# Tuning a nanobody against acyl carrier protein

The starting design is a nanobody modelled with all three binding loops (CDRs) against the helices and loops of acyl carrier protein (ACP) from Erwinia amylovora. All structures and binding effects here are computed, not measured.

Target sequence: MKNVSSFSTVTHLIQQINGSLPQHVTLQHSLIKDLKMDSVELIDLFLRLEQAGIIMDESQISSQLTVGDIVKLIEGTDA

Starting nanobody: QVQLVESGGGMVQPGGSLRLSCAASGFTFSNHVMSWVRRAPGKGPEWVSTIIPDGGAASYAESVEGRFTISRDNAKNTLYLQMNSLKPEDTALYYCAKVSLGRLRARLAYWGQGTQVTVSS

A model of the two together, with the target as the first chain:
């Protein structure tokens, strides 16, 4: 879905990987703590972002990532 | 140059425990995803577990979930695998692996010589 909001893109990807989302996802939600992603799911998310052309480094895979952090990665690439 | 040296293997009876270690050098260990992979006699490599760079999340193959725990000590450049409730089917050569991520580099994992785990009565 081109030109859909970066937030909607992130939540769609997470739902595809995790199979579910909380009802009221926010930018402050932690991928691990709030969305319950594990290491393989985080890696899957990063691989999907790379397939979409988003440039990132492996060291950015962190236990402290939020939905907002991923949105920023997507928006940085769109510039 | 990347070097990974596994240790801590041995012979143990079913139900026993072992802790594997992997000493890493030649790269910034704390920046990388690390994995354990094993190779049973006559079989190809089987993924066991993966841990993210800061150690805050991990994943396991279904066959070892609940019995094995991956961890890392980034200050010592060391990866660990705590193996509990060992079964004969866990018998394998265990490798510590540094796996490159990215669509352009699904090509090579770096791994060491492996450490042998043998579970038999």
């Amino acid at each position: 879905m081109k030109n859909v909001s970066s937030f909607s893109t992130v939540t769609h990807l997470i739902q595809q990987i995790n199979g579910s989302l909380p009802q009221h996802v926010t930018l402050q939600h932690s991928l691990i703590k709030d969305l319950k992603m594990d290491s393989v799911e985080l890696i899957d998310l990063f691989l999907r972002l790379e397939q979409a052309g988003i440039i990132m480094d492996e060291s950015q895979i962190s236990s402290q990532l939020t939905v907002g952090d991923i949105v920023k990665l997507i928006e940085g690439t769109d510039a | 140059q990347v070097q990974l040296v596994e240790s801590g293997g041995g012979m143990v009876q079913p139900g026993g425990s072992l802790r594997l270690s992997c000493a890493a050098s030649g790269f910034t260990f704390s920046n990388h995803v690390m994995s354990w992979v094993r190779r049973a006699p006559g079989k190809g490599p089987e993924w066991v577990s993966t841990i993210i760079p800061d150690g805050g999340a991990a994943s396991y193959a279904e066959s070892v979930e609940g019995r094995f725990t991956i961890s890392r000590d980034n200050a010592k450049n060391t990866l660990y695998l705590q193996m509990n409730s060992l079964k004969p089917e866990d018998t394998a050569l265990y490798y510590c692996a540094k796996v490159s991520l990215g669509r352009l580099r699904a090509r090579l994992a770096y791994w060491g010589q492996g450490t042998q785990v043998t579970v038999s009565s």

Numbering runs sequentially along each chain, not by an antibody scheme. Target residues are marked ACP; all others are the nanobody's.

In CDR1, Val33 rests against ACP Ile43 and Glu58. In CDR2, Ile52 nestles against ACP Leu42 and Ile61, while Asp54 and Ser59 supply hydrogen bonds. Framework Trp47 covers ACP Val40, and CDR3 reaches ACP Ile43, Glu50 and Glu58. This design is the current lead until a variant beats it.

## 1. What does Ala58→Leu do?

Ala58, in CDR2, only grazes ACP Asp38 and Ser39. Predicted binding is essentially unchanged, so the mutation is not kept. Although Leu104 gains contact with ACP Glu50, Leu58 stays peripheral and probably has little to bury.

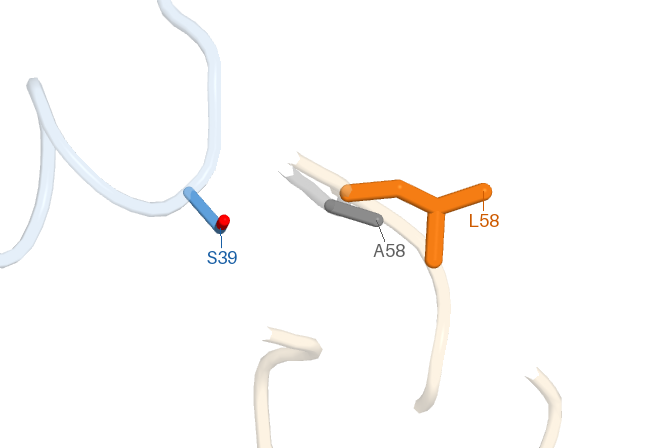
Ala58→Leu beside ACP Ser39, with the old side chain gray, the new one orange and the target blue. These views use one predicted model apiece and draw its polar contacts as dashes; the discussion ignores those that don't recur across predictions.

## 2. How does Gly56→Ser/Leu101→Arg fare?

Gly56 in CDR2 skims ACP Ile32 and Ser63, while Leu101 in CDR3 leans on ACP Ile43 and Glu58. The pair is predicted to weaken binding. No reliable pose emerges, and neither mutation can be singled out.

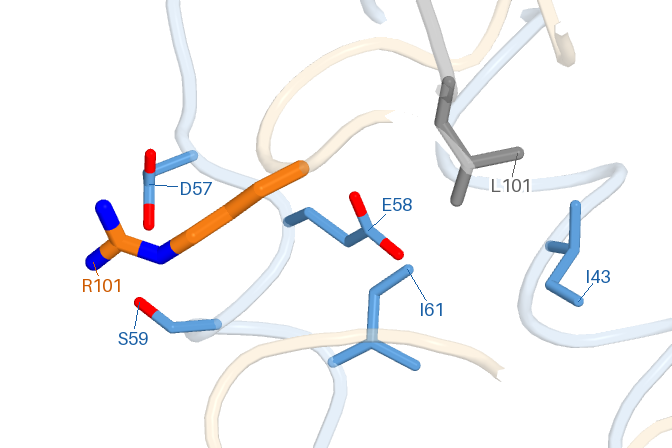
Leu101→Arg overlaid on the earlier pose, with ACP Ile43, Glu58 and Ile61.

## 3. What about Val33→His/Ile51→Thr?

Val33 touches ACP Ile43 and hydrogen-bonds through its backbone to ACP Glu58; Ile51 in CDR2 brushes ACP Ser39. Binding is predicted to weaken, and the nanobody's placement becomes uncertain. A polar ring may suit ACP Ile43 less than valine does, though Thr51 could also contribute.

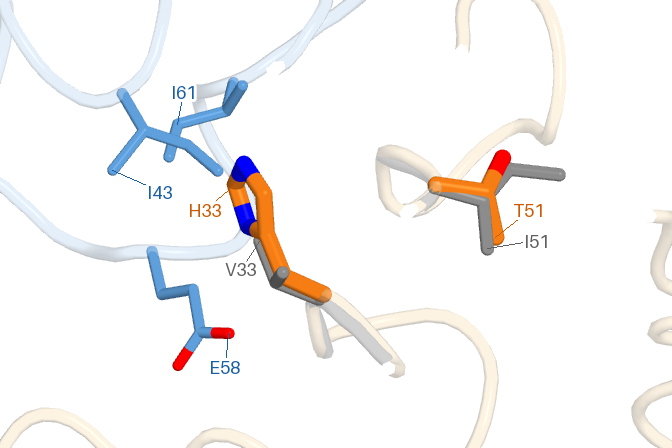
Val33→His/Ile51→Thr overlaid on the earlier pose, with ACP Ile43, Glu58 and Ile61.

## 4. What happens with Leu101→Asn?

A smaller, polar amide replaces the leucine lying against ACP Ile43 and Glu58. This is predicted to strengthen binding, and the variant becomes the current lead.

Asn101 makes no lasting contact, but its neighbours do. Gly102 gains a backbone-to-backbone hydrogen bond with ACP Glu58, Leu104 meets ACP Leu47, and the backbone of Arg105 bonds to ACP Glu50 in place of Arg103's. The benefit plausibly comes from CDR3 resettling.

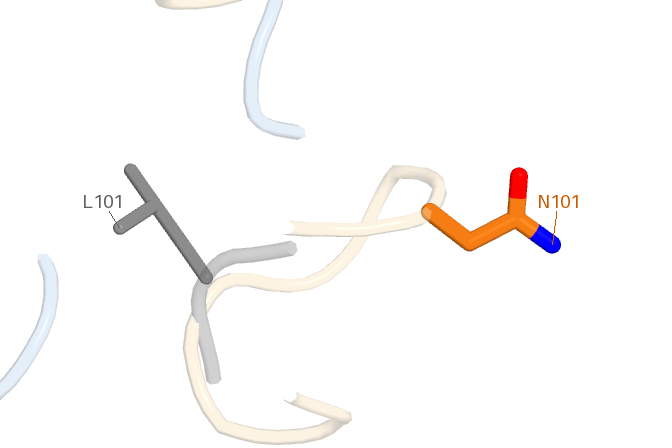
Leu101→Asn with the old binder overlaid on the new pose and no ACP residue close enough to draw.

## 5. Where does Ser100→Glu/Arg103→Gly take CDR3?

Ser100 hydrogen-bonds to ACP Glu58 in the current lead, and Arg103 lightly touches ACP Glu50, Ile55 and Met56. Predicted binding weakens sharply, with no dependable pose. Both mutations make the loop less positive near acidic ACP residues, which may not suit this arrangement of CDR3.

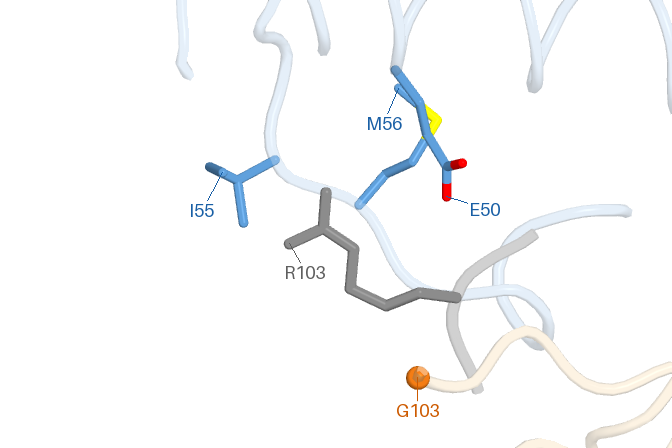
Arg103→Gly overlaid on the earlier pose, with ACP Glu50, Ile55 and Met56.

## 6. How does Val33→Gln/Arg103→Tyr compare?

Val33 sits on ACP Ile43 and Glu58, and Arg103 skirts ACP Glu50. This variant is predicted to weaken binding greatly. Its contacts cannot be trusted, but a polar amide by a hydrophobic residue and a lost positive charge are both possible causes.

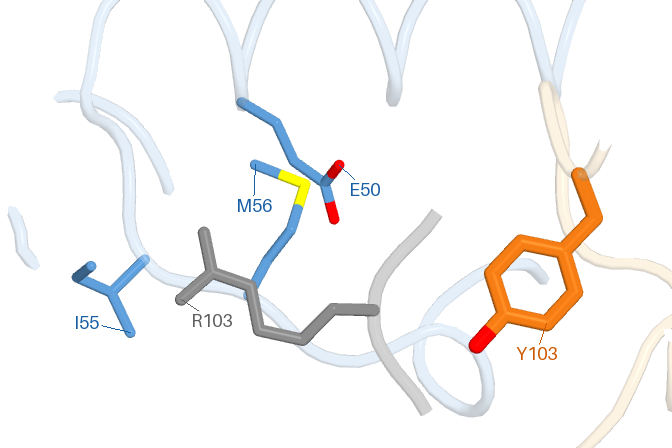
Arg103→Tyr overlaid on the earlier pose, with ACP Glu50, Ile55 and Met56.

## 7. What does Arg103→Gly do alone?

Arg103 has only glancing contact with ACP Glu50, Ile55 and Met56. Removing its side chain is predicted to weaken binding and leaves the pose unresolved. Arginine may offer electrostatic attraction, or glycine may loosen the loop. The loss is smaller than in variant 5, suggesting Glu100 added a cost in that setting.

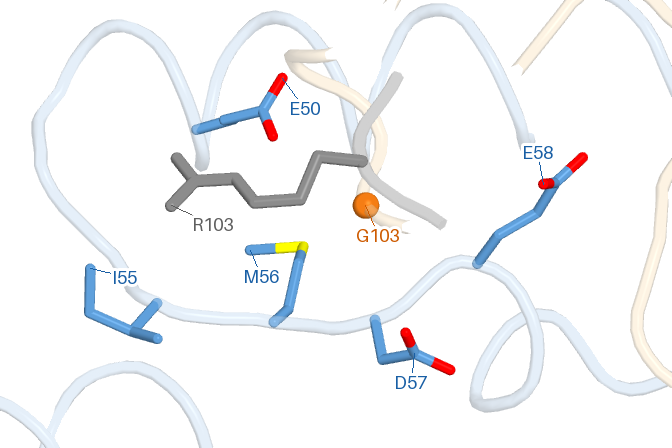
Arg103→Gly near ACP Glu50, Ile55, Met56, Asp57 and Glu58.

## 8. What comes of Val33→Phe/Gly56→Asp?

Val33 abuts ACP Ile43 and Glu58, while Gly56 just reaches ACP Ile32 and Ser63. Much weaker binding is predicted, without a convincing pose. The aromatic ring could crowd its site, or aspartate could strain CDR2; this variant cannot separate the two.

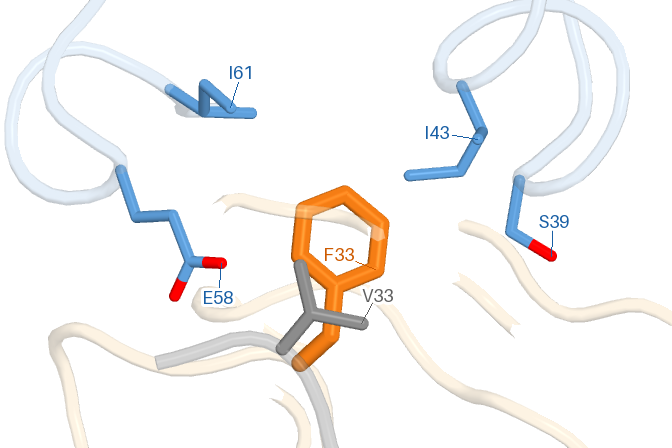
Val33→Phe among ACP Ser39, Ile43, Glu58 and Ile61.

## 9. And Ser100→Glu/Leu104→Gly?

Ser100 bonds to ACP Glu58. Leu104 covers a hydrophobic patch of ACP Phe46, Leu47 and Ile61, and its backbone bonds to ACP Glu50. Together the mutations are predicted to weaken binding severely. No clear pose remains, but uncovering that patch is a plausible cost.

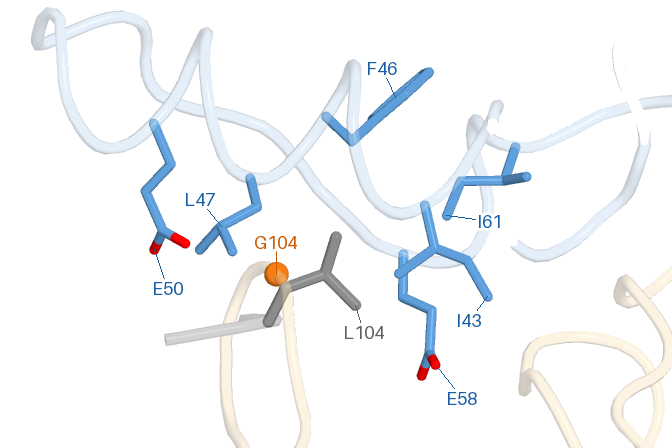
Leu104→Gly with ACP Phe46, Leu47, Glu50 and Ile61.

## 10. What does Leu104→Gly do by itself?

Only the leucine on ACP Phe46, Leu47 and Ile61 changes here. Predicted binding again weakens steeply, and placement is uncertain. This mutation suffices for a large loss, probably because the current lead relies on Leu104 as CDR3's hydrophobic anchor.

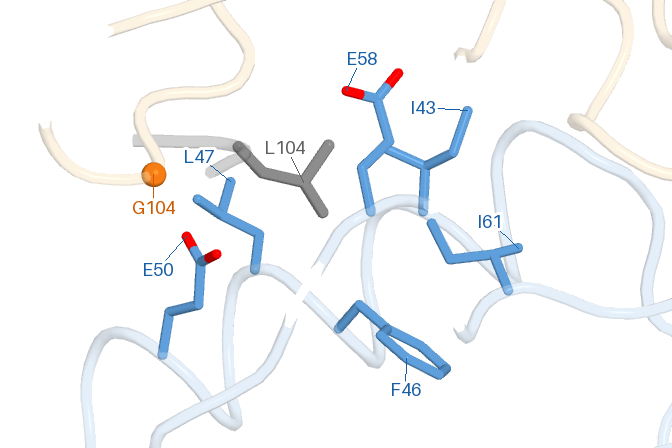
Leu104→Gly overlaid on the earlier pose, with ACP Phe46, Leu47, Glu50 and Ile61.

## 11. How does Ser100→Glu/Asn101→Leu play out?

Ser100 hydrogen-bonds to ACP Glu58, whereas Asn101 has no consistent partner. The pair is predicted to strengthen binding greatly and is carried forward as the current lead.

Leu101 lies against ACP Phe46 and Glu58, and Arg103 regains its backbone bond to ACP Glu50. Leu104 trades ACP Leu47 for ACP Gln51, Gly102 loses its bond to ACP Glu58, and Ala57 leaves ACP Ser39. With leucine restored, only Glu100 distinguishes this design from the start. It holds no steady contact with ACP, so it may help indirectly by shaping the loop around Leu101.

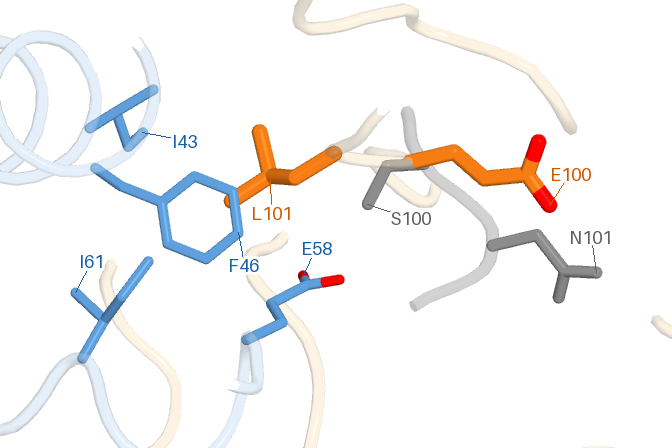
Ser100→Glu/Asn101→Leu with ACP Ile43, Phe46, Glu58 and Ile61, the old binder overlaid on the new pose.

## 12. What follows from Ser59→Leu/Ala106→Met?

The nanobody's Ser59 hydrogen-bonds to ACP Asp38, Ser39 and the backbone of ACP Ser39 and Val40. Ala106 in CDR3 grazes ACP Ile43 and Leu47. Binding is predicted to weaken substantially, with no credible pose. Leucine lacks serine's hydroxyl, a likely problem, although methionine's share is unknown.

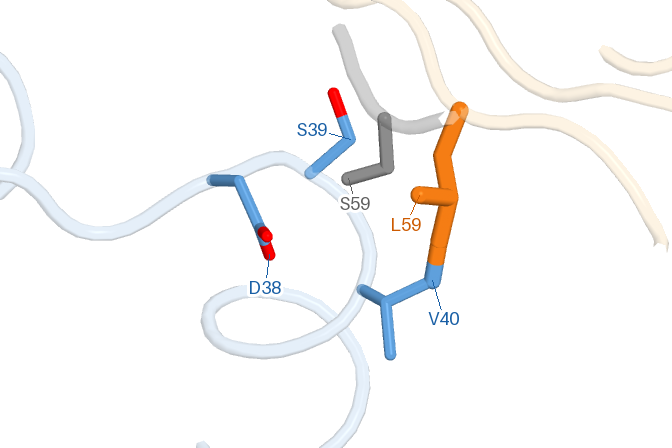
Ser59→Leu beside ACP Asp38, Ser39 and Val40.

## 13. What does Ala57→Val/Gly102→Ala change?

Ala57 in CDR2 contacts ACP Ile32, and Gly102 in CDR3 brushes ACP Phe46 and Glu50. The prediction is for far weaker binding. Val57 adds contacts with ACP Asp38 and Ser39, but Leu101 loses ACP Phe46 and Arg103 loses its bond to ACP Glu50. The CDR3 losses may outweigh the extra packing.

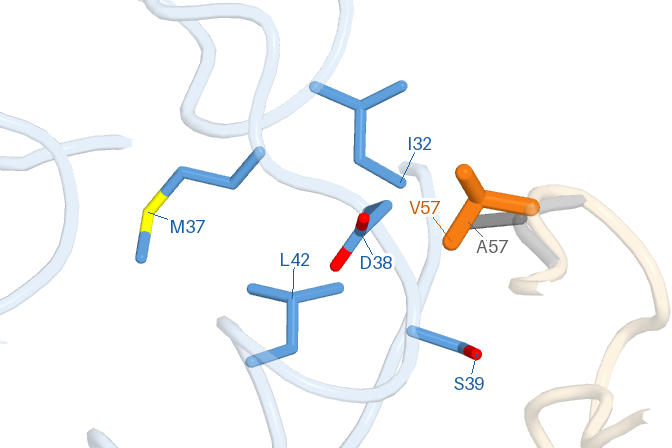
Ala57→Val among ACP Ile32, Asp38 and Ser39.

## 14. What about Ala57→Met/Gly102→Arg?

Long side chains replace the alanine on ACP Ile32 and the glycine near ACP Phe46 and Glu50. They are predicted to weaken binding markedly. The pose is too uncertain to read, though crowding at either site is plausible.

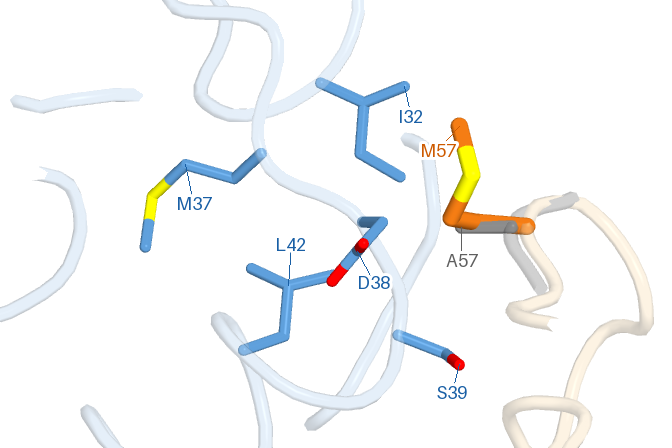
Ala57→Met among ACP Ile32, Met37, Asp38, Ser39 and Leu42.

## 15. How does Gly102→Ala fare alone?

This adds one methyl group where Gly102 skims ACP Phe46 and Glu50. Predicted binding weakens, though less than in variant 13, implying Val57 contributed there. Ala102 still grazes ACP Glu50, so contacts do not explain the loss; the loop may need glycine's backbone freedom.

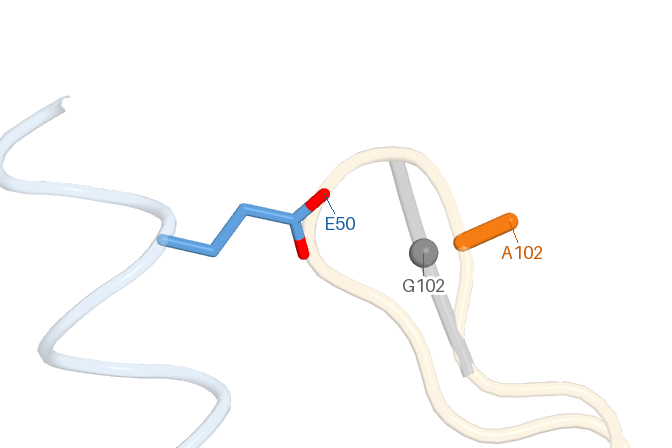
Gly102→Ala beside ACP Glu50.

## 16. What does Ala58→Pro do to CDR2?

Ala58 lies at the fringe of ACP Asp38 and Ser39. Proline is predicted to weaken binding. It remains marginal itself, while Ala57 gains contact with ACP Asp38 and backbone bonds to ACP Ser39, and Val33 loses ACP Ile43. A stiffer CDR2 may engage at CDR1's expense.

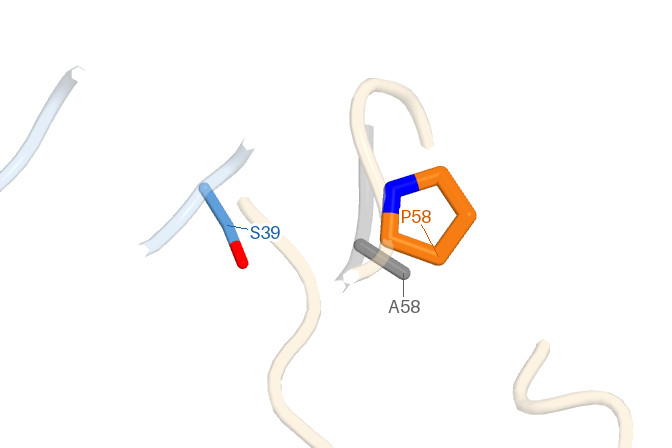
Ala58→Pro beside ACP Ser39.

## 17. What happens with Val33→Leu/Leu104→Gly?

Val33 rests on ACP Ile43 and Glu58, and Leu104 now lies against ACP Glu50 and Gln51. The combination is predicted to strengthen binding and becomes the current lead.

Leu33 keeps valine's contacts, perhaps filling the space better, and Gly104 keeps the backbone bond to ACP Glu50. Unlike in variant 10, Leu101 is present to cover ACP Phe46, which may make Leu104's side chain dispensable. Neither mutation is tested alone in this background, so the credit cannot be divided.

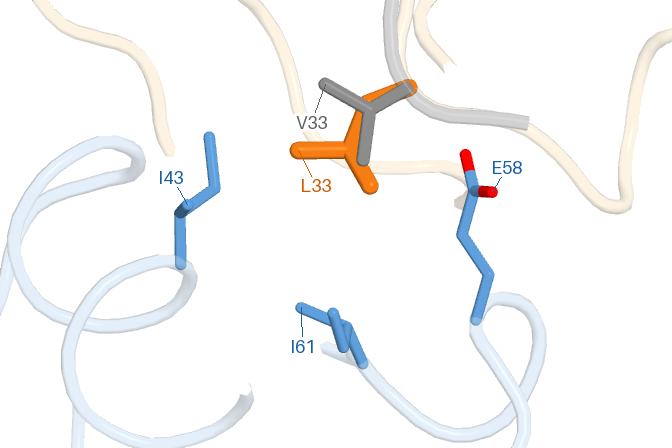
Val33→Leu with ACP Ile43, Glu58 and Ile61.

## What does ACP want from a binder?

The best design overall is variant 17: QVQLVESGGGMVQPGGSLRLSCAASGFTFSNHLMSWVRRAPGKGPEWVSTIIPDGGAASYAESVEGRFTISRDNAKNTLYLQMNSLKPEDTALYYCAKVELGRGRARLAYWGQGTQVTVSS

It carries Val33→Leu/Ser100→Glu/Leu104→Gly and is predicted to bind far more strongly than the start, with moderate confidence in the modelled interface.

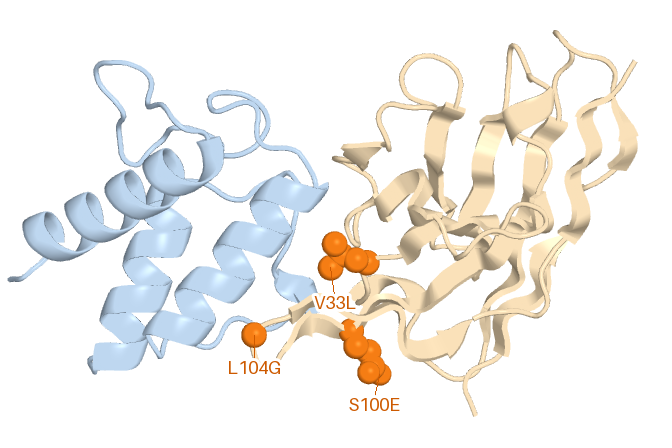
The final complex, with ACP pale blue, the nanobody pale orange and side chains that differ from the start as orange spheres.

The predictions favor aliphatic side chains at nanobody positions 33 and 101, against ACP Ile43, Phe46 and Glu58. Trp47, Ile52 and Pro53 supply further packing on ACP Val40, Leu42 and Ile61, though they are never varied. Short polar residues serve the hydrogen-bonding sites: Ser59 at ACP Asp38 to Val40, and the unvaried Asp54 at ACP Ser63.

In CDR3, the predictions favor Glu100 alongside Leu101, glycine at 102 and arginine at 103, with the backbone of 103 and 104 bonding to ACP Glu50. They disfavor proline at 58 and removing leucine from both 101 and 104. Polar or aromatic residues at 33, larger ones at 57 and leucine at 59 also look best avoided, although that evidence comes only from paired mutations.